# Mutating an antibody Fv against a bacterial cAMP-binding protein

The surface this antibody covers is a stretch of strands flanked by loops and helices, where acidic side chains lie alongside hydrophobic ones. It belongs to a cAMP-binding protein from Gammaproteobacteria.

Target sequence: MDGIDYTPLFRALSEDDLRKIDPYIGTIELDAGDVLFAEGDQSDFAAFVTDGQLEAVKKDFNNNEKIVSRFSAGTAIGEMALLDGLPRSATIRAESAASVTVLDRQGLDAIIAAEPHVGVKILRHLARTVSYNLRRTSNQLSDL

Starting Fv: VH: EVTLKESGPALVKPTQTLTLTCTFSGFSLSSSRFNAGWIRQPPGKALEWLANINHEDDTYYNPSLKNRLTISKDTSKNQVVLTMTNMDPVDTATYYCARLKSRTPHVWGQGTMVTVSS VL: DIQMTQSPSSLSASVGDRVTITCLASEDIRQRLAWYQQKPGKAPKLLIYAWYFLASGVPSRFSGSGSGTDYTLTISSLQPEDFATYYCQQADSYSWTFGGGTKVEIK

The predicted pose of the binder on its target:
């Protein structure tokens, strides 16, 4: 039975790697409607969805909420804020009951200092995520 | 909205057994995300964890109070029950139940004050 | 058991002040730390969990920071409703433990 909940990041790490980073990551359980972070927050963590569904929402100029993205198990949220520290561009809210694994900038820096080989694996994964997102965005623009 | 309410006796004599009940509203104890605990606070003192129970009936107890505590759930009544034996005046406290998420009490009941005296 | 030491045990502050409260763990708690606010006669209210995340409805003037053994709760601009006792709690081990509390009083 393989009933293990994975994200792509955690599958790239060995069991020994996972034990080493465990002090620096968190697991967050959300009920439907719970907010992970709000638009404009100065938060600097990435979240990796392990179960359930989340949505990104923004308010228009009339203060009406508009859903701009959805996220399911195996996807990452907010990885750019982890890397660049810019304010959150949208509110992330649980659409269903959900679970996420989180890593903030301070935790990433601590991993890099304490376990640099594991830190490199994590940075490579983040770079691949950004690269895939950039390729996807470029394809969408070429379809315009 | 999830809410919790403690019920039980306000006064207990030394050596008696205390039974407290926590009733959940807005959340089913049948949920695979169910996790609950009991915490107490003596007057003017810090909070002290007592016991936890999850949806699979795994139970965890404060080691300093071992053999005095039993936590259980009644899914049909949507209730969590704490039993504490051999009560002593030092056990006088407000007793809280809480719903746990991520190993953390996220939602607390109002608490019930239990006085132990002859 | 993991010991949680809060400091200060009390402080006096005025509305508008920036307030910091520290919590020291006897061993690395891996950022599994929560902060609670408690007013007299009331149940504790979760402010921050997993060291950083604001609980639902908590104003953004509250923030958490720290890693390893050292953690801090910050109130950026104290409001009248913030006069209360604050507790930290480690959630790293089964034997959850709380700090002794910090009472924030009006100056």
């Amino acid at each position: 039975m393989d009933g293990i909940d994975y994200t792509p990041l955690f599958r790239a790490l060995s069991e020994d790697d996972l034990r080493k980073i465990d002090p620096y990551i968190g697991t967050i359980e959300l009920d439907a409607g719970d907010v992970l972070f709000a638009e404009g927050d100065q938060s600097d963590f990435a979240a990796f969805v392990t179960d359930g569904q989340l949505e990104a929402v923004k308010k228009d100029f009339n203060n009406n909420e508009k859903i701009v993205s959805r996220f399911s198990a195996g996807t990452a949220i907010g990885e750019m804020a982890l890397l660049d520290g810019l304010p959150r561009s949208a509110t992330i809210r649980a659409e269903s009951a959900a679970s996420v694994t989180v890593l903030d900038r301070q935790g990433l820096d601590a991993i890099i200092a304490a376990e640099p080989h594991v830190g490199v694996k994590i940075l490579r994964h983040l770079a691949r995520t950004v690269s895939y997102n950039l390729r996807r965005t470029s394809n969408q623009l070429s379809d315009l | 909205e999830v809410t919790l309410k403690e019920s039980g006796p306000a006064l207990v004599k030394p050596t008696q057994t205390l039974t407290l009940t926590c009733t959940f509203s807005g959340f089913s104890l049948s949920s695979s995300r169910f996790n609950a605990g009991w915490i107490r606070q003596p007057p003017g003192k810090a909070l002290e964890w007592l016991a936890n129970i999850n949806h699979e009936d795994d139970t965890y107890y404060n080691p300093s109070l071992k053999n005095r505590l039993t936590i259980s759930k009644d899914t049909s009544k949507n209730q969590v029950v704490l039993t504490m034996t051999n009560m002593d005046p030092v056990d006088t406290a407000t007793y809280y139940c809480a719903r746990l998420k991520s190993r953390t009490p996220h939602v607390w009941g109002q608490g019930t004050m239990v006085t132990v005296s002859s | 058991d993991i010991q949680m030491t809060q400091s200060p045990s009390s402080l006096s502050a005025s509305v508008g002040d920036r307030v910091t409260i520290t919590c020291l763990a006897s061993e690395d708690i891996r950022q599994r730390l929560a902060w609670y606010q408690q007013k007299p006669g009331k149940a504790p209210k979760l402010l921050i969990y997993a060291w950083y995340f604001l609980a639902s409805g908590v104003p953004s003037r509250f923030s958490g920071s720290g890693s390893g053994t050292d953690y801090t709760l910050t109130i950026s601009s104290l409001q009248p409703e913030d006069f209360a006792t604050y507790y930290c709690q480690q959630a790293d081990s089964y034997s959850w433990t709380f700090g002794g509390g910090t009472k924030v009083e009006i100056k």

HC and LC mark the binder's heavy and light chains, numbered sequentially along each chain. All structures and binding outcomes here are computer predictions, not measurements.

Each candidate is compared with the template, the best design so far, which is initially the starting Fv.

## HC K101L

Does HC K101L hurt binding? Yes, the prediction is that it does. HC Lys101, in CDR-H3, rests against target Asp31 and forms salt bridges with it and target Asp34. Leucine has no charge to offer these carboxylates, a likely cause, though the candidate has no reliable pose to inspect.

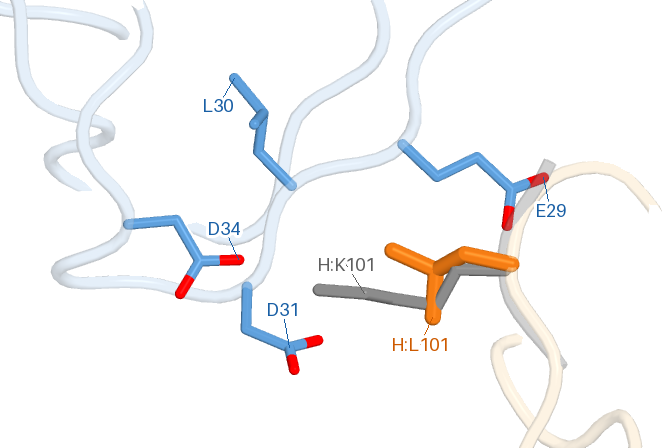
HC K101L is laid onto the template's pose, with the old side chain gray, the new one orange and target Glu29, Leu30, Asp31 and Asp34 blue. Dashes in these pictures mark polar contacts in a single prediction; only those that persist from model to model count as bonds in the text.

## HC R99H

Suppose HC R99H were present: would the Fv be a poorer binder? Yes, it is predicted to be. HC Arg99, also in CDR-H3, makes its own salt bridge to target Asp31. Histidine cannot be placed with confidence, but it is shorter and mostly neutral, so it probably cannot sustain that pairing.

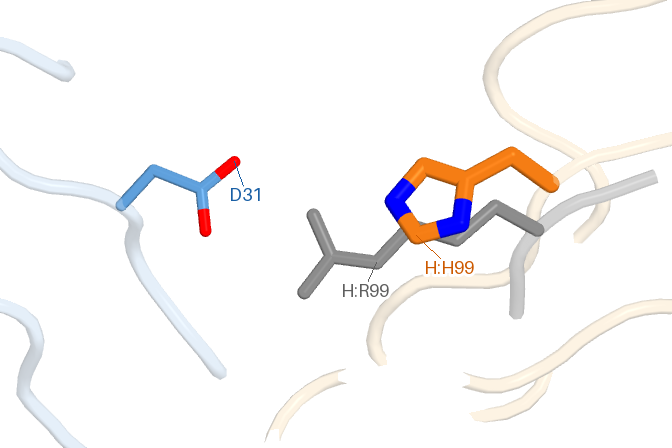
HC R99H is shown with target Asp31.

## HC K101N

How does HC K101N affect binding? It impairs modelled binding. Asparagine can donate hydrogen bonds but lacks the reach and charge that lysine brings to target Asp31 and Asp34. Its contacts are uncertain, yet the result suggests that polarity alone is not enough.

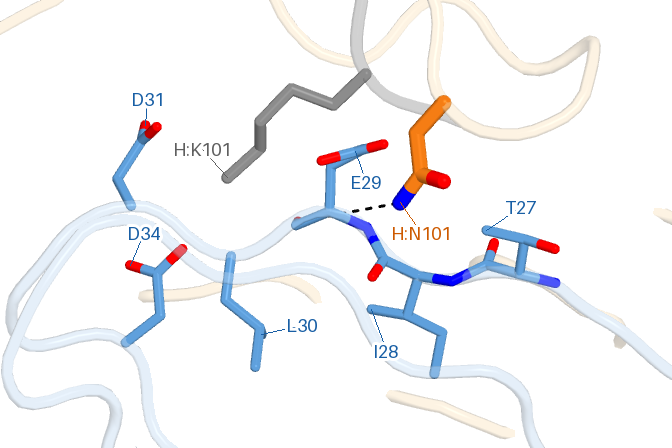
HC K101N appears beside target Thr27 through Asp31, and Asp34.

## HC R99Y

What does HC R99Y do to the strength of the complex? It is predicted to weaken it. Tyrosine is long and carries a hydroxyl, but cannot reproduce arginine's salt bridge to target Asp31. With no dependable pose, blaming the missing charge remains an inference.

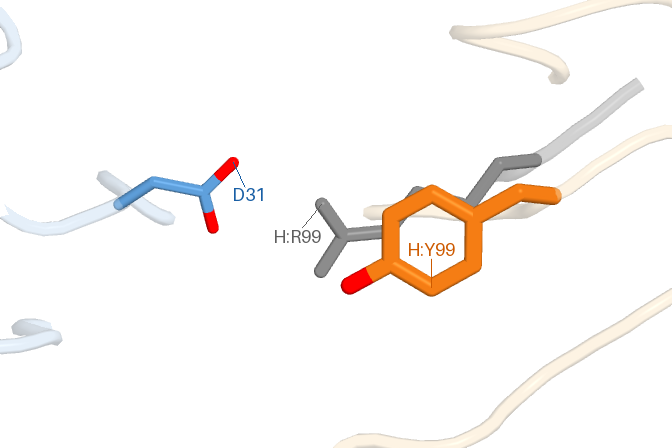
HC R99Y is drawn with target Asp31.

## HC S102G

Does HC S102G undermine what the template does well? Yes, computed binding falls. HC Ser102, in CDR-H3, hydrogen-bonds to the backbone of target Thr27 and Glu29. The new arrangement is unresolved, but glycine leaves no side chain against this strand and may loosen the loop.

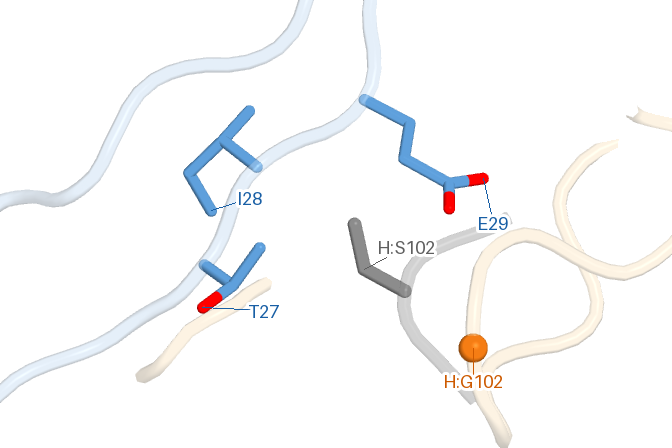
HC S102G is overlaid on the template's pose beside target Thr27, Ile28 and Glu29.

## LC Y52F

Does LC Y52F hurt binding? No, it is predicted to help greatly. In CDR-L2, LC Tyr52 lies against target Ser43 and Phe45, whereas phenylalanine sits against target Phe45 and Val102. Shedding the hydroxyl plausibly lets the ring settle onto a more hydrophobic spot.

Contacts shift elsewhere too. LC Phe53 lets go of target Val102, while HC Lys101 and Ser102 gain hydrogen bonds with target Glu29, so the benefit may not be purely local. This candidate becomes the template.

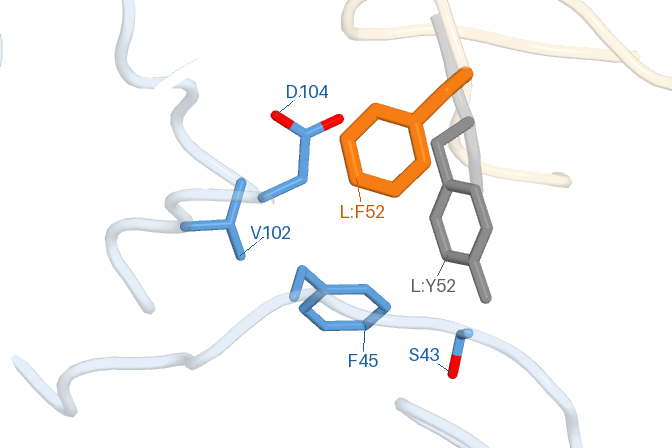
LC Y52F is shown among target Ser43, Phe45, Val102 and Asp104.

## LC Q31R

With LC Q31R added, would the Fv be a poorer binder? No, it is predicted to be a better one. LC Gln31, in CDR-L1, only grazes target Pro23 and Tyr24. Arginine forms a salt bridge with target Asp104 and a hydrogen bond with target Gln106, so its length and charge appear to put an underused position to work. The template now carries LC Y52F and Q31R.

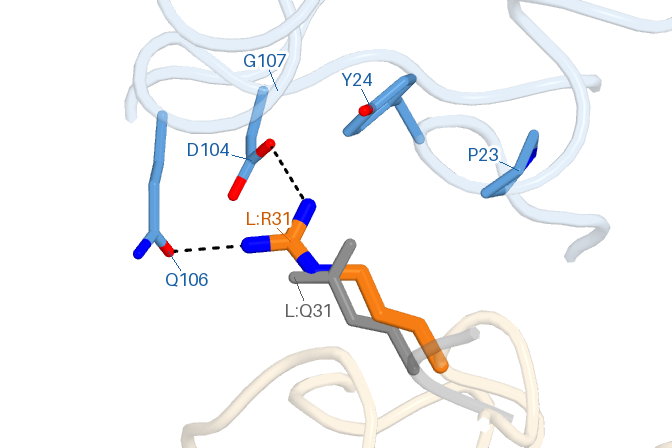
LC Q31R appears with target Pro23, Tyr24, Asp104, Gln106 and Gly107.

## HC S102R

What effect does HC S102R have on binding? It severely impairs it in the prediction. In the current template, HC Ser102 hydrogen-bonds to target Glu29. Arginine lies along target Thr27 and Glu29 and forms salt bridges with target Asp2 and Glu29.

These contacts look attractive and do not explain the loss. One possibility is that fitting and immobilizing such a long side chain costs more than the salt bridges return.

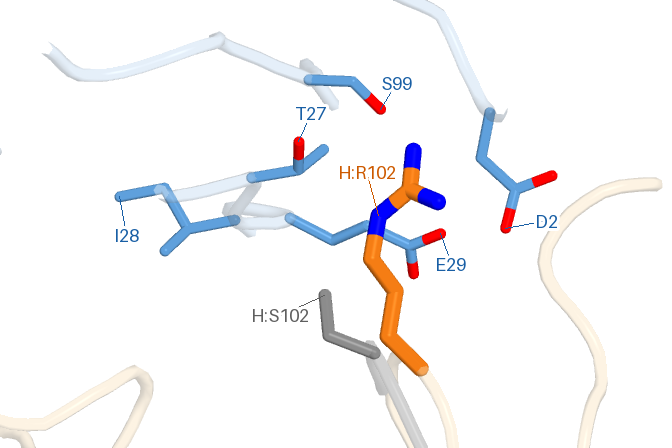
HC S102R is drawn with target Asp2, Thr27, Ile28, Glu29 and Ser99.

## HC K101H

What does HC K101H do to the strength of the complex? It sharply weakens the modelled complex. HC Lys101 now leans on target Glu29 while keeping its salt bridge to target Asp31. No trustworthy pose emerges for histidine, but like leucine and asparagine it lacks a steady positive charge, which is probably the shared problem.

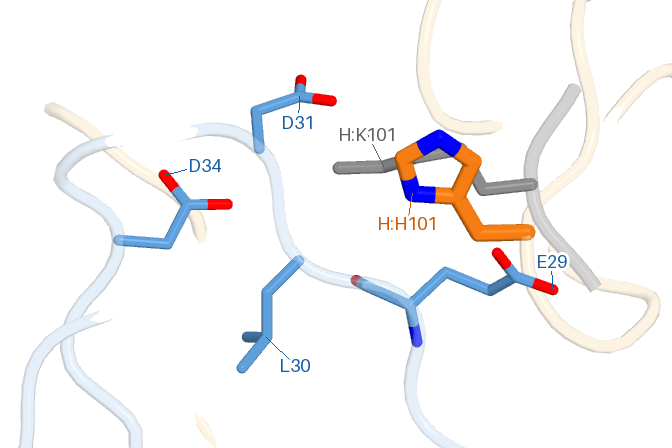
HC K101H is shown near target Glu29, Leu30, Asp31 and Asp34.

## LC F53V

Does LC F53V undermine the template's hold on the target? Yes, predicted binding drops steeply. LC Phe53, in CDR-L2, spans target Ile28 and Leu36, and valine keeps only the first of those contacts. Both side chains are hydrophobic, so the ring's size and reach seem to be what counts.

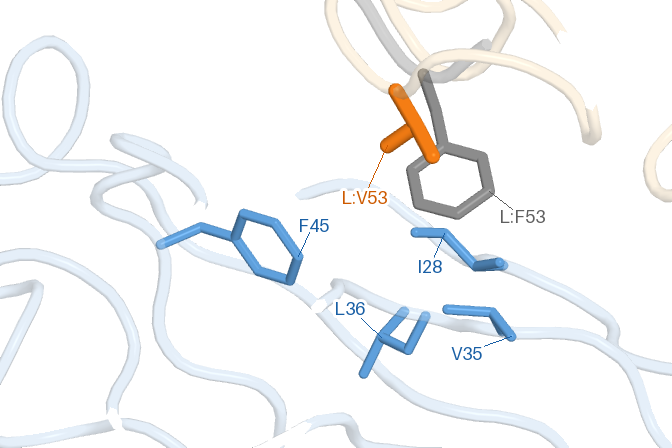
LC F53V appears with target Ile28, Val35, Leu36 and Phe45.

## LC W51Y

Does LC W51Y hurt binding? No, computed binding is essentially unchanged. LC Trp51, in CDR-L2, brushes target Tyr24, Ile25, Gly26 and Asp104. Tyrosine gains a hydrogen bond to target Asp104, and neighboring binder residues add some packing, but LC Arg31 loses its links to target Asp104 and Gln106. The gains and losses may simply cancel, and the template keeps tryptophan.

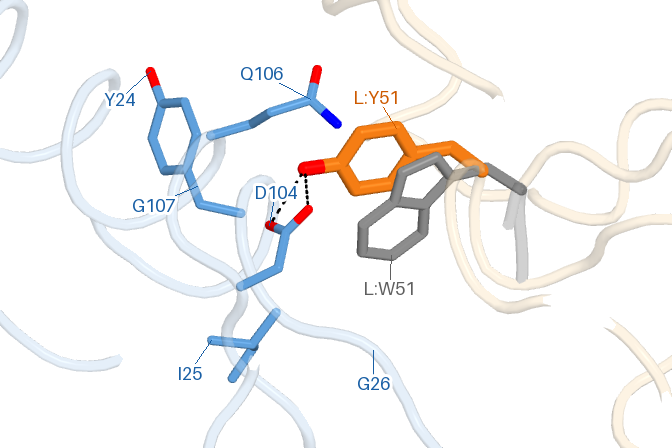
LC W51Y is drawn among target Tyr24, Ile25, Gly26, Asp104, Gln106 and Gly107.

## HC S102Q

Suppose the Fv carried HC S102Q: would it bind less well? Yes, that is the prediction. Like serine, glutamine hydrogen-bonds to target Glu29, and it also rests against that residue. Meanwhile LC Phe53 trades target Leu36 for target Phe45 and Val102. As with arginine, a long side chain here may disturb the wider fit despite reasonable local contacts.

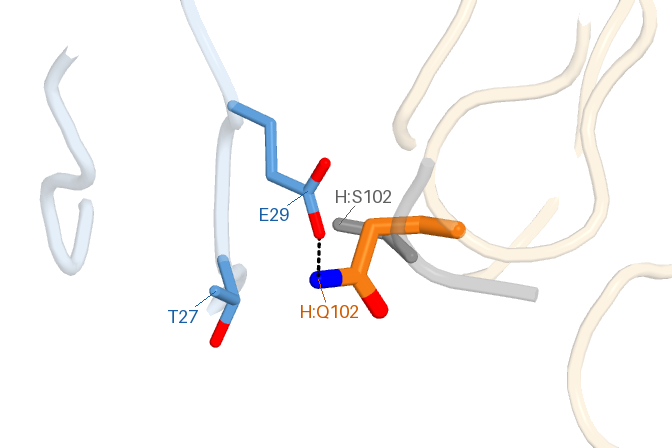
HC S102Q is shown beside target Thr27 and Glu29.

## HC N35L

How does HC N35L change binding? It leaves predicted binding about where it was. Neither asparagine nor leucine at this CDR-H1 position makes lasting contact with the target, which probably explains the indifference. The mutation is not carried forward.

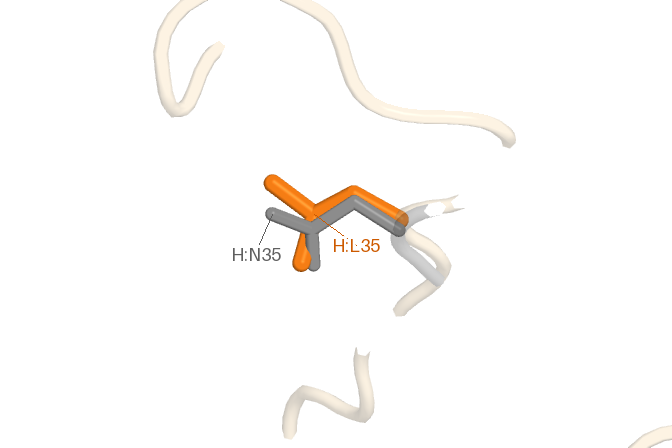
HC N35L is shown with no target residue close enough to draw.

## LC R30Y

What does LC R30Y do to the strength of the complex? It is expected to weaken it. LC Arg30, in CDR-L1, sits against target Pro23 and forms a salt bridge with target Asp22. Tyrosine preserves the packing but not the charge pair, and LC Phe52 also loses touch with target Val102. New hydrogen bonds from HC Ser102 and LC Ser67 apparently fail to compensate.

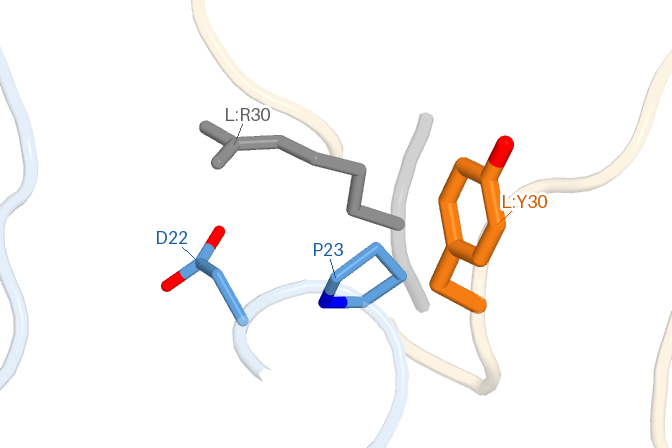
LC R30Y appears beside target Asp22 and Pro23.

## HC R99M

Does HC R99M undermine what the template already achieves? Yes, and the predicted loss is large. Methionine is long and flexible like arginine, but cannot form its salt bridge with target Asp31. The pose is uncertain, although the results for histidine, tyrosine and methionine together point to a need for positive charge.

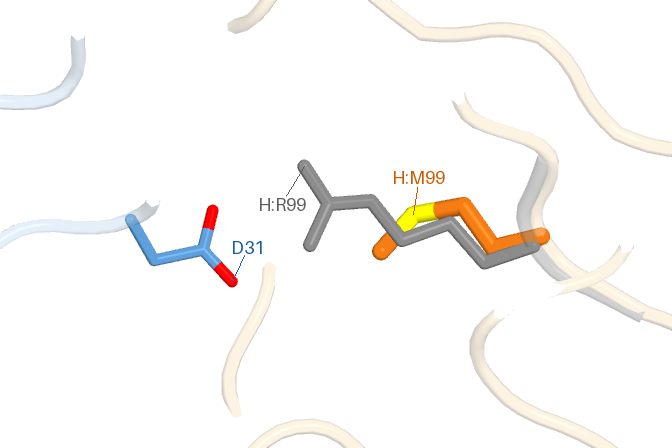
HC R99M is superimposed on the template's pose near target Asp31.

## HC S102V

Does HC S102V hurt binding? No, it is predicted to help. Serine's hydrogen bonding with target Glu29 gives way to valine's packing against target Thr27 and Glu29, and LC Phe53 picks up target Leu30. Since glycine, glutamine and arginine all fare worse than serine, this site seems to prefer a compact side chain, which need not be polar. The mutation is kept.

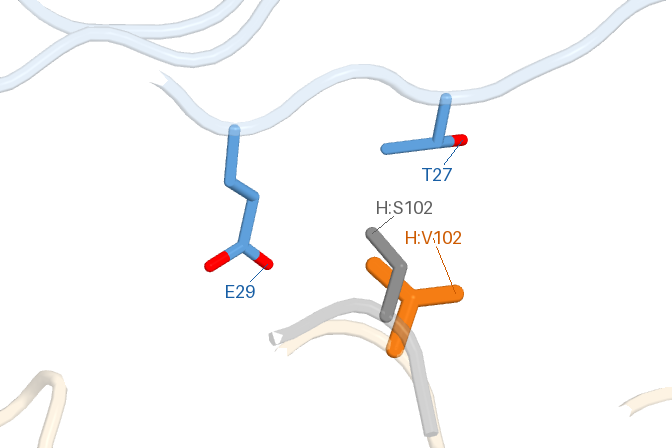
HC S102V is drawn with target Thr27 and Glu29.

## LC Y52F, LC Q31R and HC S102V together

The best design in the series combines these mutations. Its predicted binding is far better than that of the starting Fv, and its interface is modelled with confidence.

Final Fv: VH: EVTLKESGPALVKPTQTLTLTCTFSGFSLSSSRFNAGWIRQPPGKALEWLANINHEDDTYYNPSLKNRLTISKDTSKNQVVLTMTNMDPVDTATYYCARLKVRTPHVWGQGTMVTVSS VL: DIQMTQSPSSLSASVGDRVTITCLASEDIRRRLAWYQQKPGKAPKLLIYAWFFLASGVPSRFSGSGSGTDYTLTISSLQPEDFATYYCQQADSYSWTFGGGTKVEIK

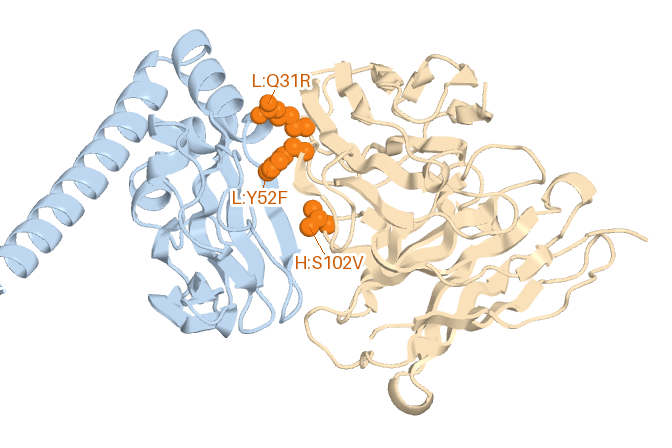
The whole final complex shows the target in pale blue and the binder in pale orange, with the side chains changed by LC Y52F, LC Q31R and HC S102V as orange spheres.

## What this target wants from a binder

The predictions favor long, positively charged side chains facing the target's aspartates. HC Arg99 and Lys101 pair with target Asp31, LC Arg30 with target Asp22, and LC Arg31 with target Asp104. HC Arg33 and LC Arg32 also form salt bridges, to target Asp51 and Asp22 respectively, though no candidate tests them.

On the hydrophobic surface, they favor nonpolar aromatic rings: LC Phe52 against target Phe45 and Val102, and LC Phe53 across target Ile28, Leu30 and Leu36. At HC 102, facing target Thr27 and Glu29, compact valine does best among the residues tried. LC 51 tolerates tyrosine and HC 35 tolerates leucine, with no clear gain.

The predictions argue against removing the charge at HC 99, HC 101 or LC 30, shrinking LC Phe53, or restoring the hydroxyl at LC 52. They also disfavor glycine or a long side chain at HC 102, even one that adds salt bridges.